Designing an antibody Fv against an ArsR/SmtB family transcription factor

How can a binder cover greasy side chains while accommodating the charged ones beside them? This site on an ArsR/SmtB family transcription factor from Bacillaceae poses that problem, with leucine and methionine on its helices and glutamates close by. All structures here are modelled, so read every effect on binding as a prediction rather than a measurement.

Target: MIEMNKQEQLNVIKKDFIDSQKVLLAIGDETRQAILLVLMETECQTGLRVGEITKQTHLSRPAVSHHLRILREAGIILMRKEGTKNLLHLKRSIMLNIHFYL

Starting Fv: VH: QVQLVQSGAEVKKPGASVKLSCKASGYLSPFTSIHWVRQAPGQSLEWLGWIKLYIDGAQYSQKFQDRVTITRDTSARTSYMELSSLRSGDTAVYFCARREGSHPYSPLKYWGKGTLVTVSS VL: DIQMTQSPDSLAVSLGERATINCKSSQSLAKFAGLINFLAWYQQKPGQPPKVLIYWASNRASGVPDRFSASGSGTDFTLTISSLQAADVAVYYCHQVYSDVQTFGQGTKVEIK

The predicted pose of the binder on its target:
């Protein structure tokens, strides 16, 4: 293993913190927390359509789409296509951590 | 397939203790909790408490916390509920129950058939 | 502990007519900017454990007929059976899942008049 000097180690730590900031901002919003709770109902990562999320959160479709984009860009949720349906689901690796946060 | 299998009926005298069991089968998540709920004949449901099966965590109703102890055996996938200092008012059906899935705020979807505990002199 | 109070204690309704059950909590059951209210409704028939009808104040559980509906937010919640059938004779309970320490309402018995 290559030994890093103190400045190189500090730079790695700073980068890891900056990369995590996106996730912290994405999950810190109460509206997005409600959306995450709705997505947690799906055990098998079958996912939900935007319309199903709007129904359970009582948010407008544009508001839900906006929040889902933020969650996707932070790497918290994924979208997969099933025929004509766009299904949104939590990453499996994230699901356990969200249980501790919520 | 999720099932909760409870131990058989018990008859106890006042002042004794009873320990009931509830074995969970089917899919269980690391966050699964087992809830205990009782119902005296003709009366309302009373929530007693919950315990997590795989991680630390338990909560009790304020009314029962001095007499109820909820424990678990993780390898047996079983929760136990012990009620001490029994009195005639503790005659009831004791249910165990759990949430649908693993998320924290879902209702109690899965219920055992209940265990009748009769306290009589 | 959060107190849950149902009204009425019992209710007699003619077949095909509307039944309305109210539930009030001692504190708000809303979280996440008020978007989710953590209240459930159960149906219990004699000799059976309770069955989930409604979760999160207004969402019908799978397999529950659409004559069952519910509404409410904060501290005031309502369960409605739009057209009572013989199979709906039961005791109905509200249940708060907001707190780690959960509580049930005292129940409302629904009978056919």
């Amino acid at each position: 293993m290559i030994e890093m000097n103190k400045q190189e180690q500090l730079n790695v730590i700073k980068k890891d913190f900056i990369d995590s900031q996106k996730v912290l901002l994405a999950i810190g919003d109460e509206t997005r927390q409600a959306i995450l709770l709705v997505l947690m109902e799906t055990e098998c990562q079958t996912g939900l359509r935007v319309g199903e999320i709007t129904k359970q959160t009582h948010l407008s479709r544009p508001a839900v789409s906006h929040h889902l984009r933020i969650l996707r860009e932070a790497g918290i949720i994924l979208m997969r296509k099933e025929g004509t349906k766009n299904l949104l689901h939590l990453k499996r690796s994230i699901m356990l951590n969200i249980h501790f946060y919520l | 397939q999720v099932q909760l299998v409870q131990s058989g009926a018990e008859v106890k005298k006042p002042g004794a203790s009873v320990k009931l069991s509830c074995k969970a089968s089917g899919y269980l998540s690391p966050f699964t909790s087992i809830h205990w709920v009782r119902q005296a004949p003709g009366q309302s449901l009373e929530w007693l408490g919950w315990i997590k099966l795989y991680i630390d965590g338990a909560q009790y109703s304020q009314k029962f916390q001095d007499r109820v102890t909820i424990t678990r055996d993780t390898s047996a996938r079983t929760s136990y509920m012990e009620l001490s200092s029994l009195r005639s008012g503790d005659t009831a059906v004791y249910f165990c129950a759990r949430r649908e899935g693993s998320h924290p705020y879902s209702p109690l979807k899965y219920w055992g058939k209940g265990t009748l505990v009769t306290v009589s002199s | 502990d959060i107190q849950m109070t149902q009204s009425p204690d019992s209710l007699a309704v003619s077949l095909g007519e509307r039944a309305t059950i109210n539930c009030k909590s001692s504190q708000s059951l809303a979280k996440f900017a008020g978007l989710i209210n953590f209240l459930a409704w159960y149906q219990q028939k004699p000799g059976q454990p309770p069955k989930v009808l409604i979760y999160w104040a207004s969402n019908r559980a799978s397999g529950v007929p659409d004559r069952f509906s519910a509404s409410g937010s904060g501290t005031d919640f309502t369960l409605t059976i739009s057209s009572l059938q013989a199979a709906d004779v039961a005791v109905y309970y509200c249940h708060q899942v907001y707190s780690d320490v959960q509580t049930f309402g005292q129940g409302t018995k629904v009978e056919i008049k």

Numbering runs sequentially along each chain, and binder residues are called heavy or light. Initially, light CDR-L1 and CDR-L2 cover the target helix around A34 and L37, heavy CDR-H3 lies near its end at M40 and E41, and heavy F31 meets a second target helix at L96, H99 and F100. Each mutant is compared with the template, the best design so far.

1. Problem: What would you expect from light F32W? Solution: Expect weaker binding, likely. In CDR-L1, phenylalanine rests against target Q33, A34, L37 and L102. Tryptophan may be too bulky there, but the mutant has no reliable pose, so the reason is uncertain. The template stays.

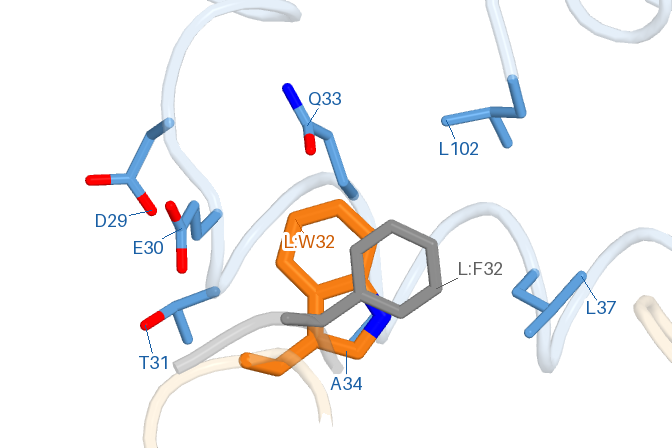
Light F32W near target Q33, A34, L37 and L102, with the mutant laid onto the earlier pose (old side chain gray, new orange, target residues blue). In every panel, a dashed line is a polar contact in that particular model; the description keeps to bonds found in a majority of the models.

2. Problem: What is the impact of heavy E100L + H103S? Solution: Predicted binding strength increases greatly, and this becomes the template. In CDR-H3, leucine replaces a glutamate that grazed target E43, plausibly easing repulsion from the acidic loop. Serine keeps the histidine's contacts with target L37 and M40 and hydrogen-bonds to E41. Heavy K52 and P104 also reach target H99. Neither change can be credited alone.

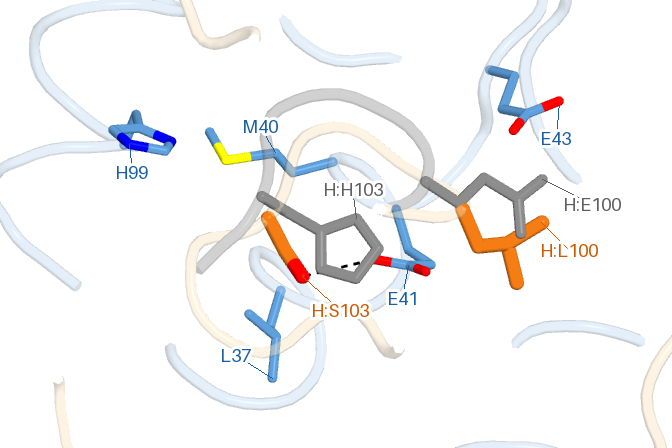
Heavy E100L + H103S near target L37, M40, E41 and E43.

3. Problem: Does heavy L100I + G101K + S106T give the target a stronger partner? Solution: No, a far weaker one is predicted. Within CDR-H3, isoleucine skims target E41 as leucine did, and lysine gains a salt bridge to target E43. Threonine, however, loses the serine's hydrogen bond to E41, and heavy K52 loses its bond to target H99. The salt bridge evidently cannot rescue this combination, which is dropped.

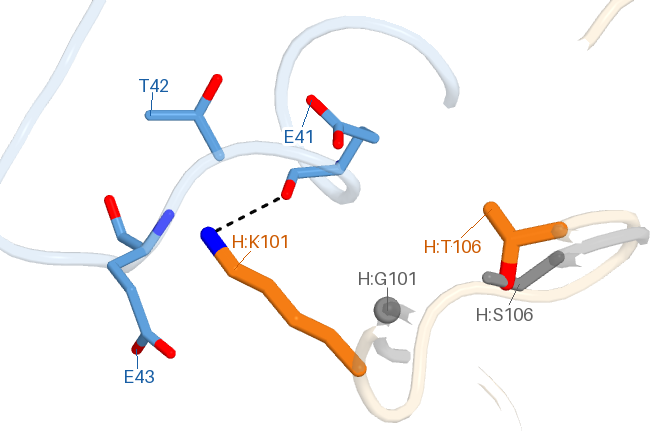
Heavy G101K and S106T near target E41, T42 and E43, with the old binder laid onto the new pose.

4. Problem: Is heavy S102H + light Y55R beneficial, detrimental or neutral? Solution: About neutral, by prediction. The CDR-H3 histidine retains the backbone hydrogen bond to target H99, touches M40 and bonds to E43. The framework arginine turns a glancing contact with target Q56 into a hydrogen bond. Such bonds may merely replace bonds to water. The template stays.

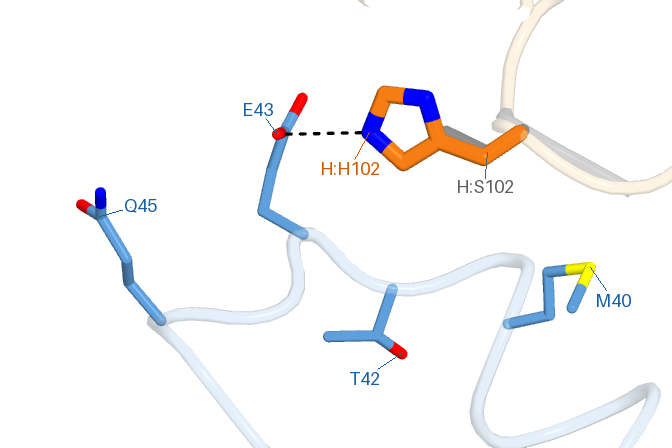
Heavy S102H near target M40, T42, E43 and Q45.

5. Problem: Is binding better after heavy P104R + light A33G? Solution: No, predicted binding is about unchanged. In CDR-H3, arginine trades the proline's contact with target H99 for a hydrogen bond to the backbone of target L102. In CDR-L1, glycine preserves the alanine's backbone bond to target E30. Either both changes matter little or they cancel, and the pair is set aside.

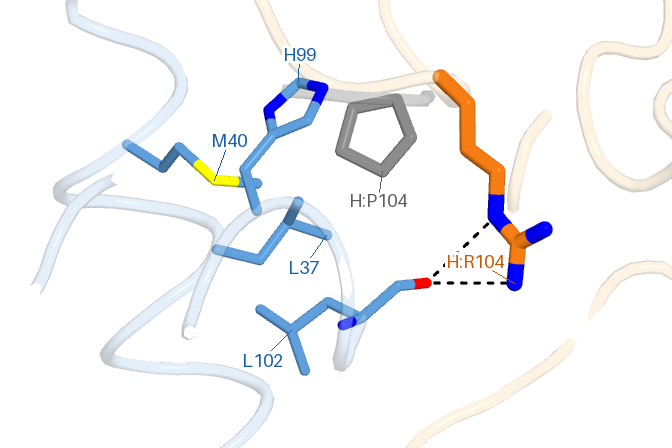
Heavy P104R near target L37, M40, H99 and L102.

6. Problem: What would you expect from heavy K52L + G101T? Solution: Expect much weaker binding, likely, so the template stays. Leucine in CDR-H2 cannot make the lysine's hydrogen bond to target H99. Threonine bonds to target E41 and touches E43, but heavy Y105 loses its bond to the backbone of target L102. Both mutants that replace heavy G101 fare badly, hinting that CDR-H3 needs glycine's flexibility, though neither isolates it.

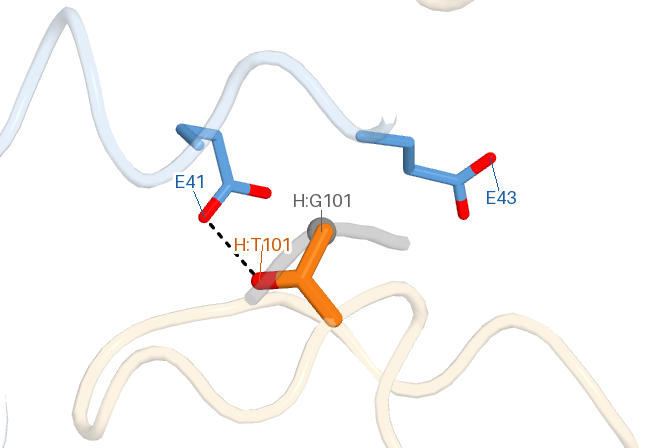
Heavy G101T near target E41 and E43.

7. Problem: What is the impact of light L35T? Solution: Predicted binding strength falls sharply. This CDR-L1 leucine spans target T31, A34 and L59. The shorter, more polar threonine keeps A34 and reaches T57 but loses the others, probably leaving a hydrophobic patch poorly covered. New heavy-chain contacts with target M1 do not compensate, and leucine stays.

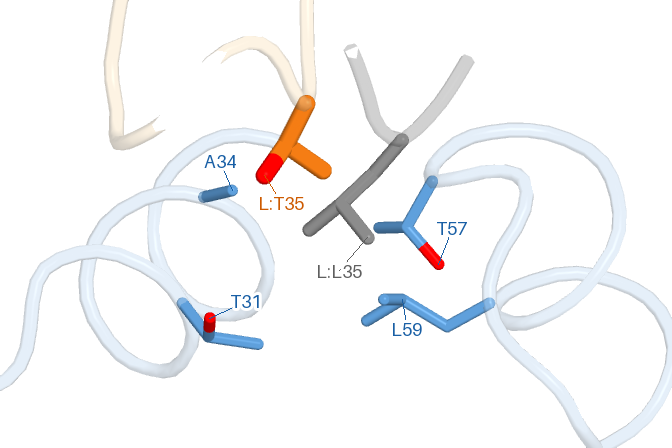
Light L35T near target T31, A34, T57 and L59.

8. Problem: Does heavy P104R alone give the target a stronger partner? Solution: Yes, a stronger one is predicted, and it becomes the template. Arginine again exchanges the proline's contact with target H99 for a bond to the L102 backbone, while heavy K52 lets go of H99. A long hydrogen-bond donor seems to suit the target's chain end. In mutant 5, light A33G apparently offset this gain, perhaps by loosening CDR-L1.

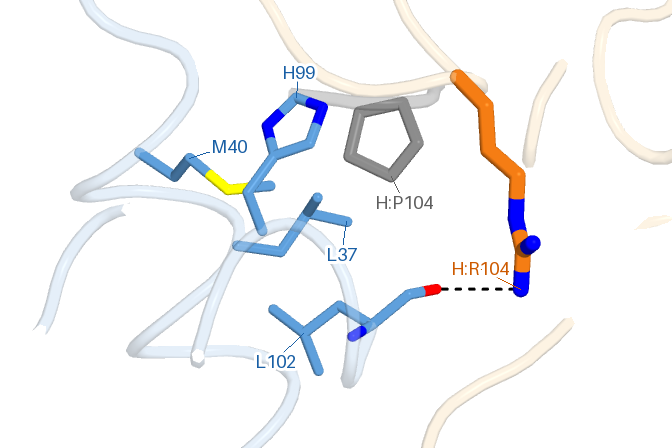
Heavy P104R beside target L37, M40, H99 and L102.

9. Problem: Is heavy K52Y + light Q102H beneficial, detrimental or neutral? Solution: About neutral in the model. The CDR-H2 lysine now has no lasting target contact, whereas tyrosine hydrogen-bonds to target H99 and leans against H99 and F100. Light position 102, in CDR-L3, makes no stable contact with either side chain. The contacts do not explain why nothing is gained, and the template stays.

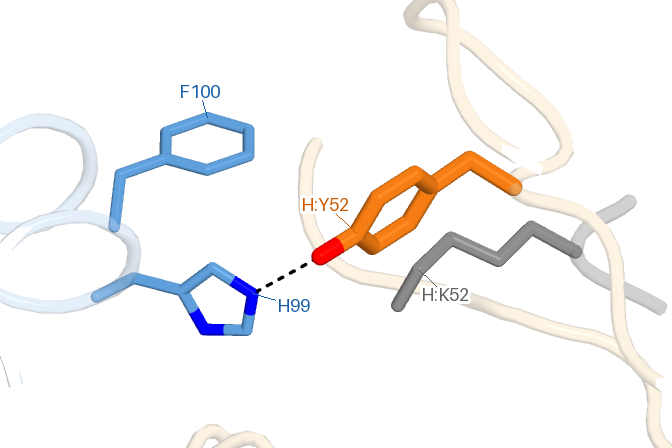
Heavy K52Y near target H99 and F100.

10. Problem: Is binding better after heavy F31Y + heavy S103A + light L35F? Solution: No, it is predicted to be far worse, and the mutant is dropped. The changes add a hydroxyl in CDR-H1 beside target L96, H99 and F100, remove the hydroxyl bonded to target E41, and enlarge the side chain facing target T31, A34 and L59. No dependable pose emerges, so the blame cannot be assigned.

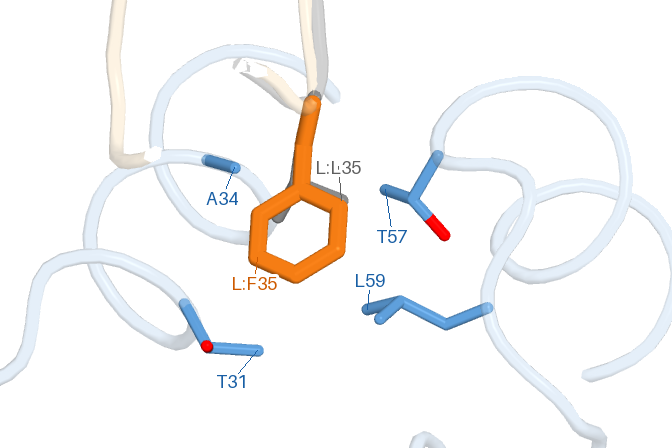
Light L35F near target T31, A34, T57 and L59.

11. Problem: What would you expect from heavy S103H + P107Y? Solution: Expect weaker binding, likely. The restored histidine keeps a hydrogen bond to target E41 and touches L37 and M40, while tyrosine, like proline, only brushes E41. Heavy G101 and S102 lose their backbone bonds to target E41 and H99, respectively, suggesting that the added bulk displaces CDR-H3. The template stays.

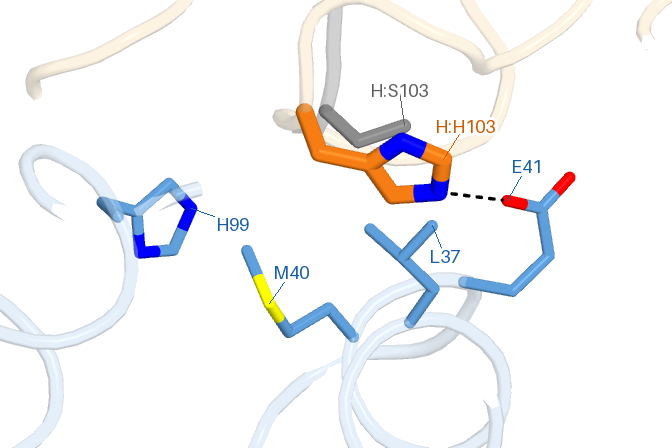
Heavy S103H near target L37, M40, E41 and H99.

12. Problem: What is the impact of heavy K52Y + heavy P107V + light Y55F? Solution: Predicted binding strength increases, and all three changes enter the template. Tyrosine again engages target H99 and F100. Valine has the backbone NH that proline lacks, and its backbone bonds to target E41, although heavy G101 and S103 lose their bonds there. Phenylalanine settles against target E41 and Q56, where light Y55 only grazed Q56. Mutant 9 suggests that heavy K52Y may not suffice, but no change is isolated.

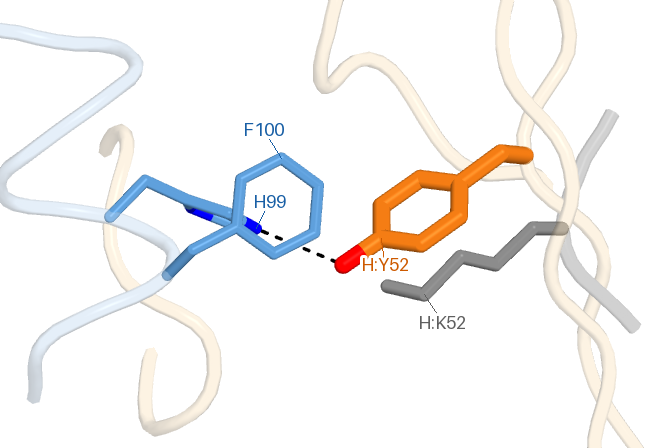
Heavy K52Y beside target H99 and F100.

13. Problem: Does heavy I55M give the target a stronger partner? Solution: No, a roughly equivalent one is predicted. The CDR-H2 isoleucine touches target F100, and methionine reaches L96 as well. Ordering a more flexible side chain may cost what the extra contact gains. Isoleucine stays.

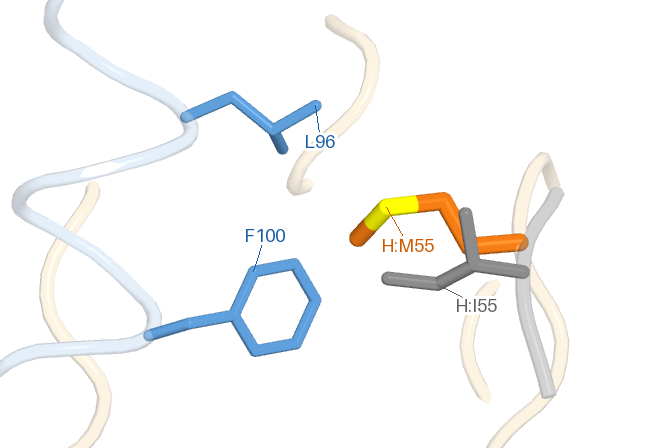
Heavy I55M near target L96 and F100.

14. Problem: Is heavy F31Y + S103P beneficial, detrimental or neutral? Solution: Strongly detrimental, by prediction. Tyrosine keeps the phenylalanine's contacts with target M95 and L96 but loses H99. Proline touches target H99 where serine touched M40, and neighboring heavy S102 and R104 lose their hydrogen bonds to H99. Proline may distort the loop, but heavy F31Y also appears in mutant 10, so either change could be responsible. Neither is kept.

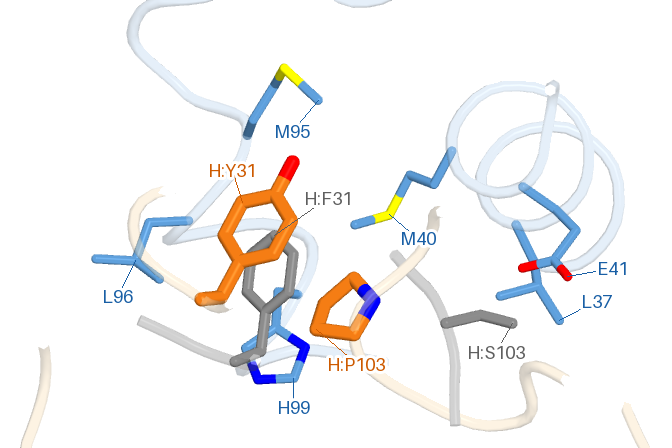
Heavy F31Y + S103P near target L37, M40, E41, M95, L96 and H99.

15. Problem: Is binding better after heavy R104G? Solution: No, it is predicted to be far worse. In this template, arginine lies against target H99 and hydrogen-bonds to its backbone. Glycine hardly reaches H99 and probably slackens CDR-H3 too. Arginine stays.

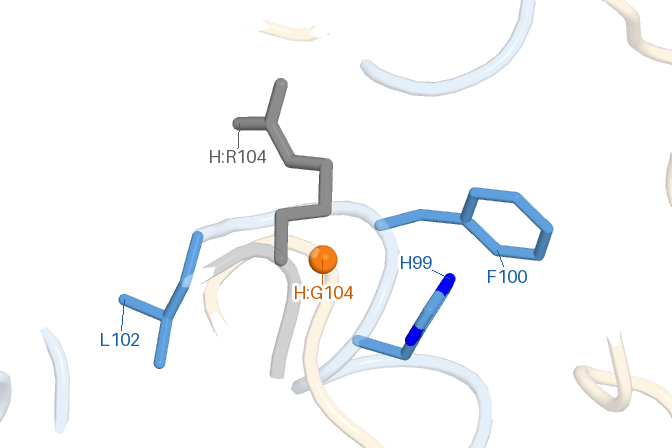
Heavy R104G near target H99, F100 and L102.

The best design is mutant 12, which carries heavy K52Y + E100L + H103S + P104R + P107V and light Y55F. It has a confidently modelled interface and is predicted to bind far better than the starting Fv.

Final Fv: VH: QVQLVQSGAEVKKPGASVKLSCKASGYLSPFTSIHWVRQAPGQSLEWLGWIYLYIDGAQYSQKFQDRVTITRDTSARTSYMELSSLRSGDTAVYFCARRLGSSRYSVLKYWGKGTLVTVSS VL: DIQMTQSPDSLAVSLGERATINCKSSQSLAKFAGLINFLAWYQQKPGQPPKVLIFWASNRASGVPDRFSASGSGTDFTLTISSLQAADVAVYYCHQVYSDVQTFGQGTKVEIK

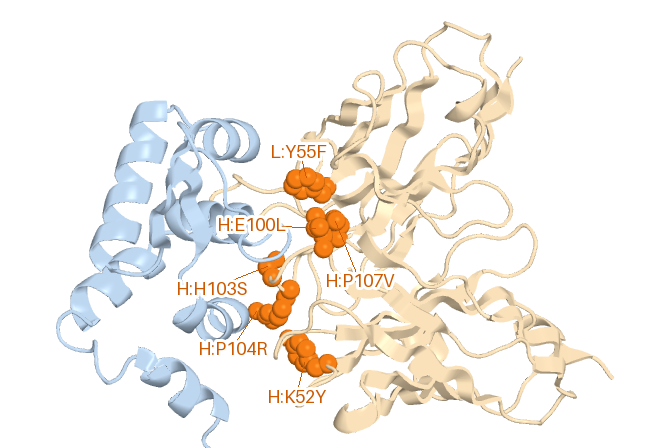
The final complex, with the target pale blue, the binder pale orange and side chains that differ from the start as orange spheres.

What does this target want? Along its T31 to V38 stretch and nearby L59, the predictions favor hydrophobic cover from light F32, L35, I36, F38 and W56. Size and polarity seem to matter, since tryptophan at light 32 and threonine at light 35 each weaken predicted binding.

Around target M95 to L102, they favor arginine at heavy 104, which donates a hydrogen bond to the target backbone and outperforms both proline and glycine. Heavy F31 and Y52 supply aromatic contacts, and either isoleucine or methionine serves at heavy 55.

At the target's acidic E41 and E43 loop, the favored design offers uncharged partners: heavy L100, small heavy G101, S103 and S106, a backbone NH at heavy 107, and light F55. These preferences come from combined changes and are less certain. The predictions argue against crowding or stiffening the middle of CDR-H3, and against assuming that an added salt bridge or hydrogen bond improves the whole interface.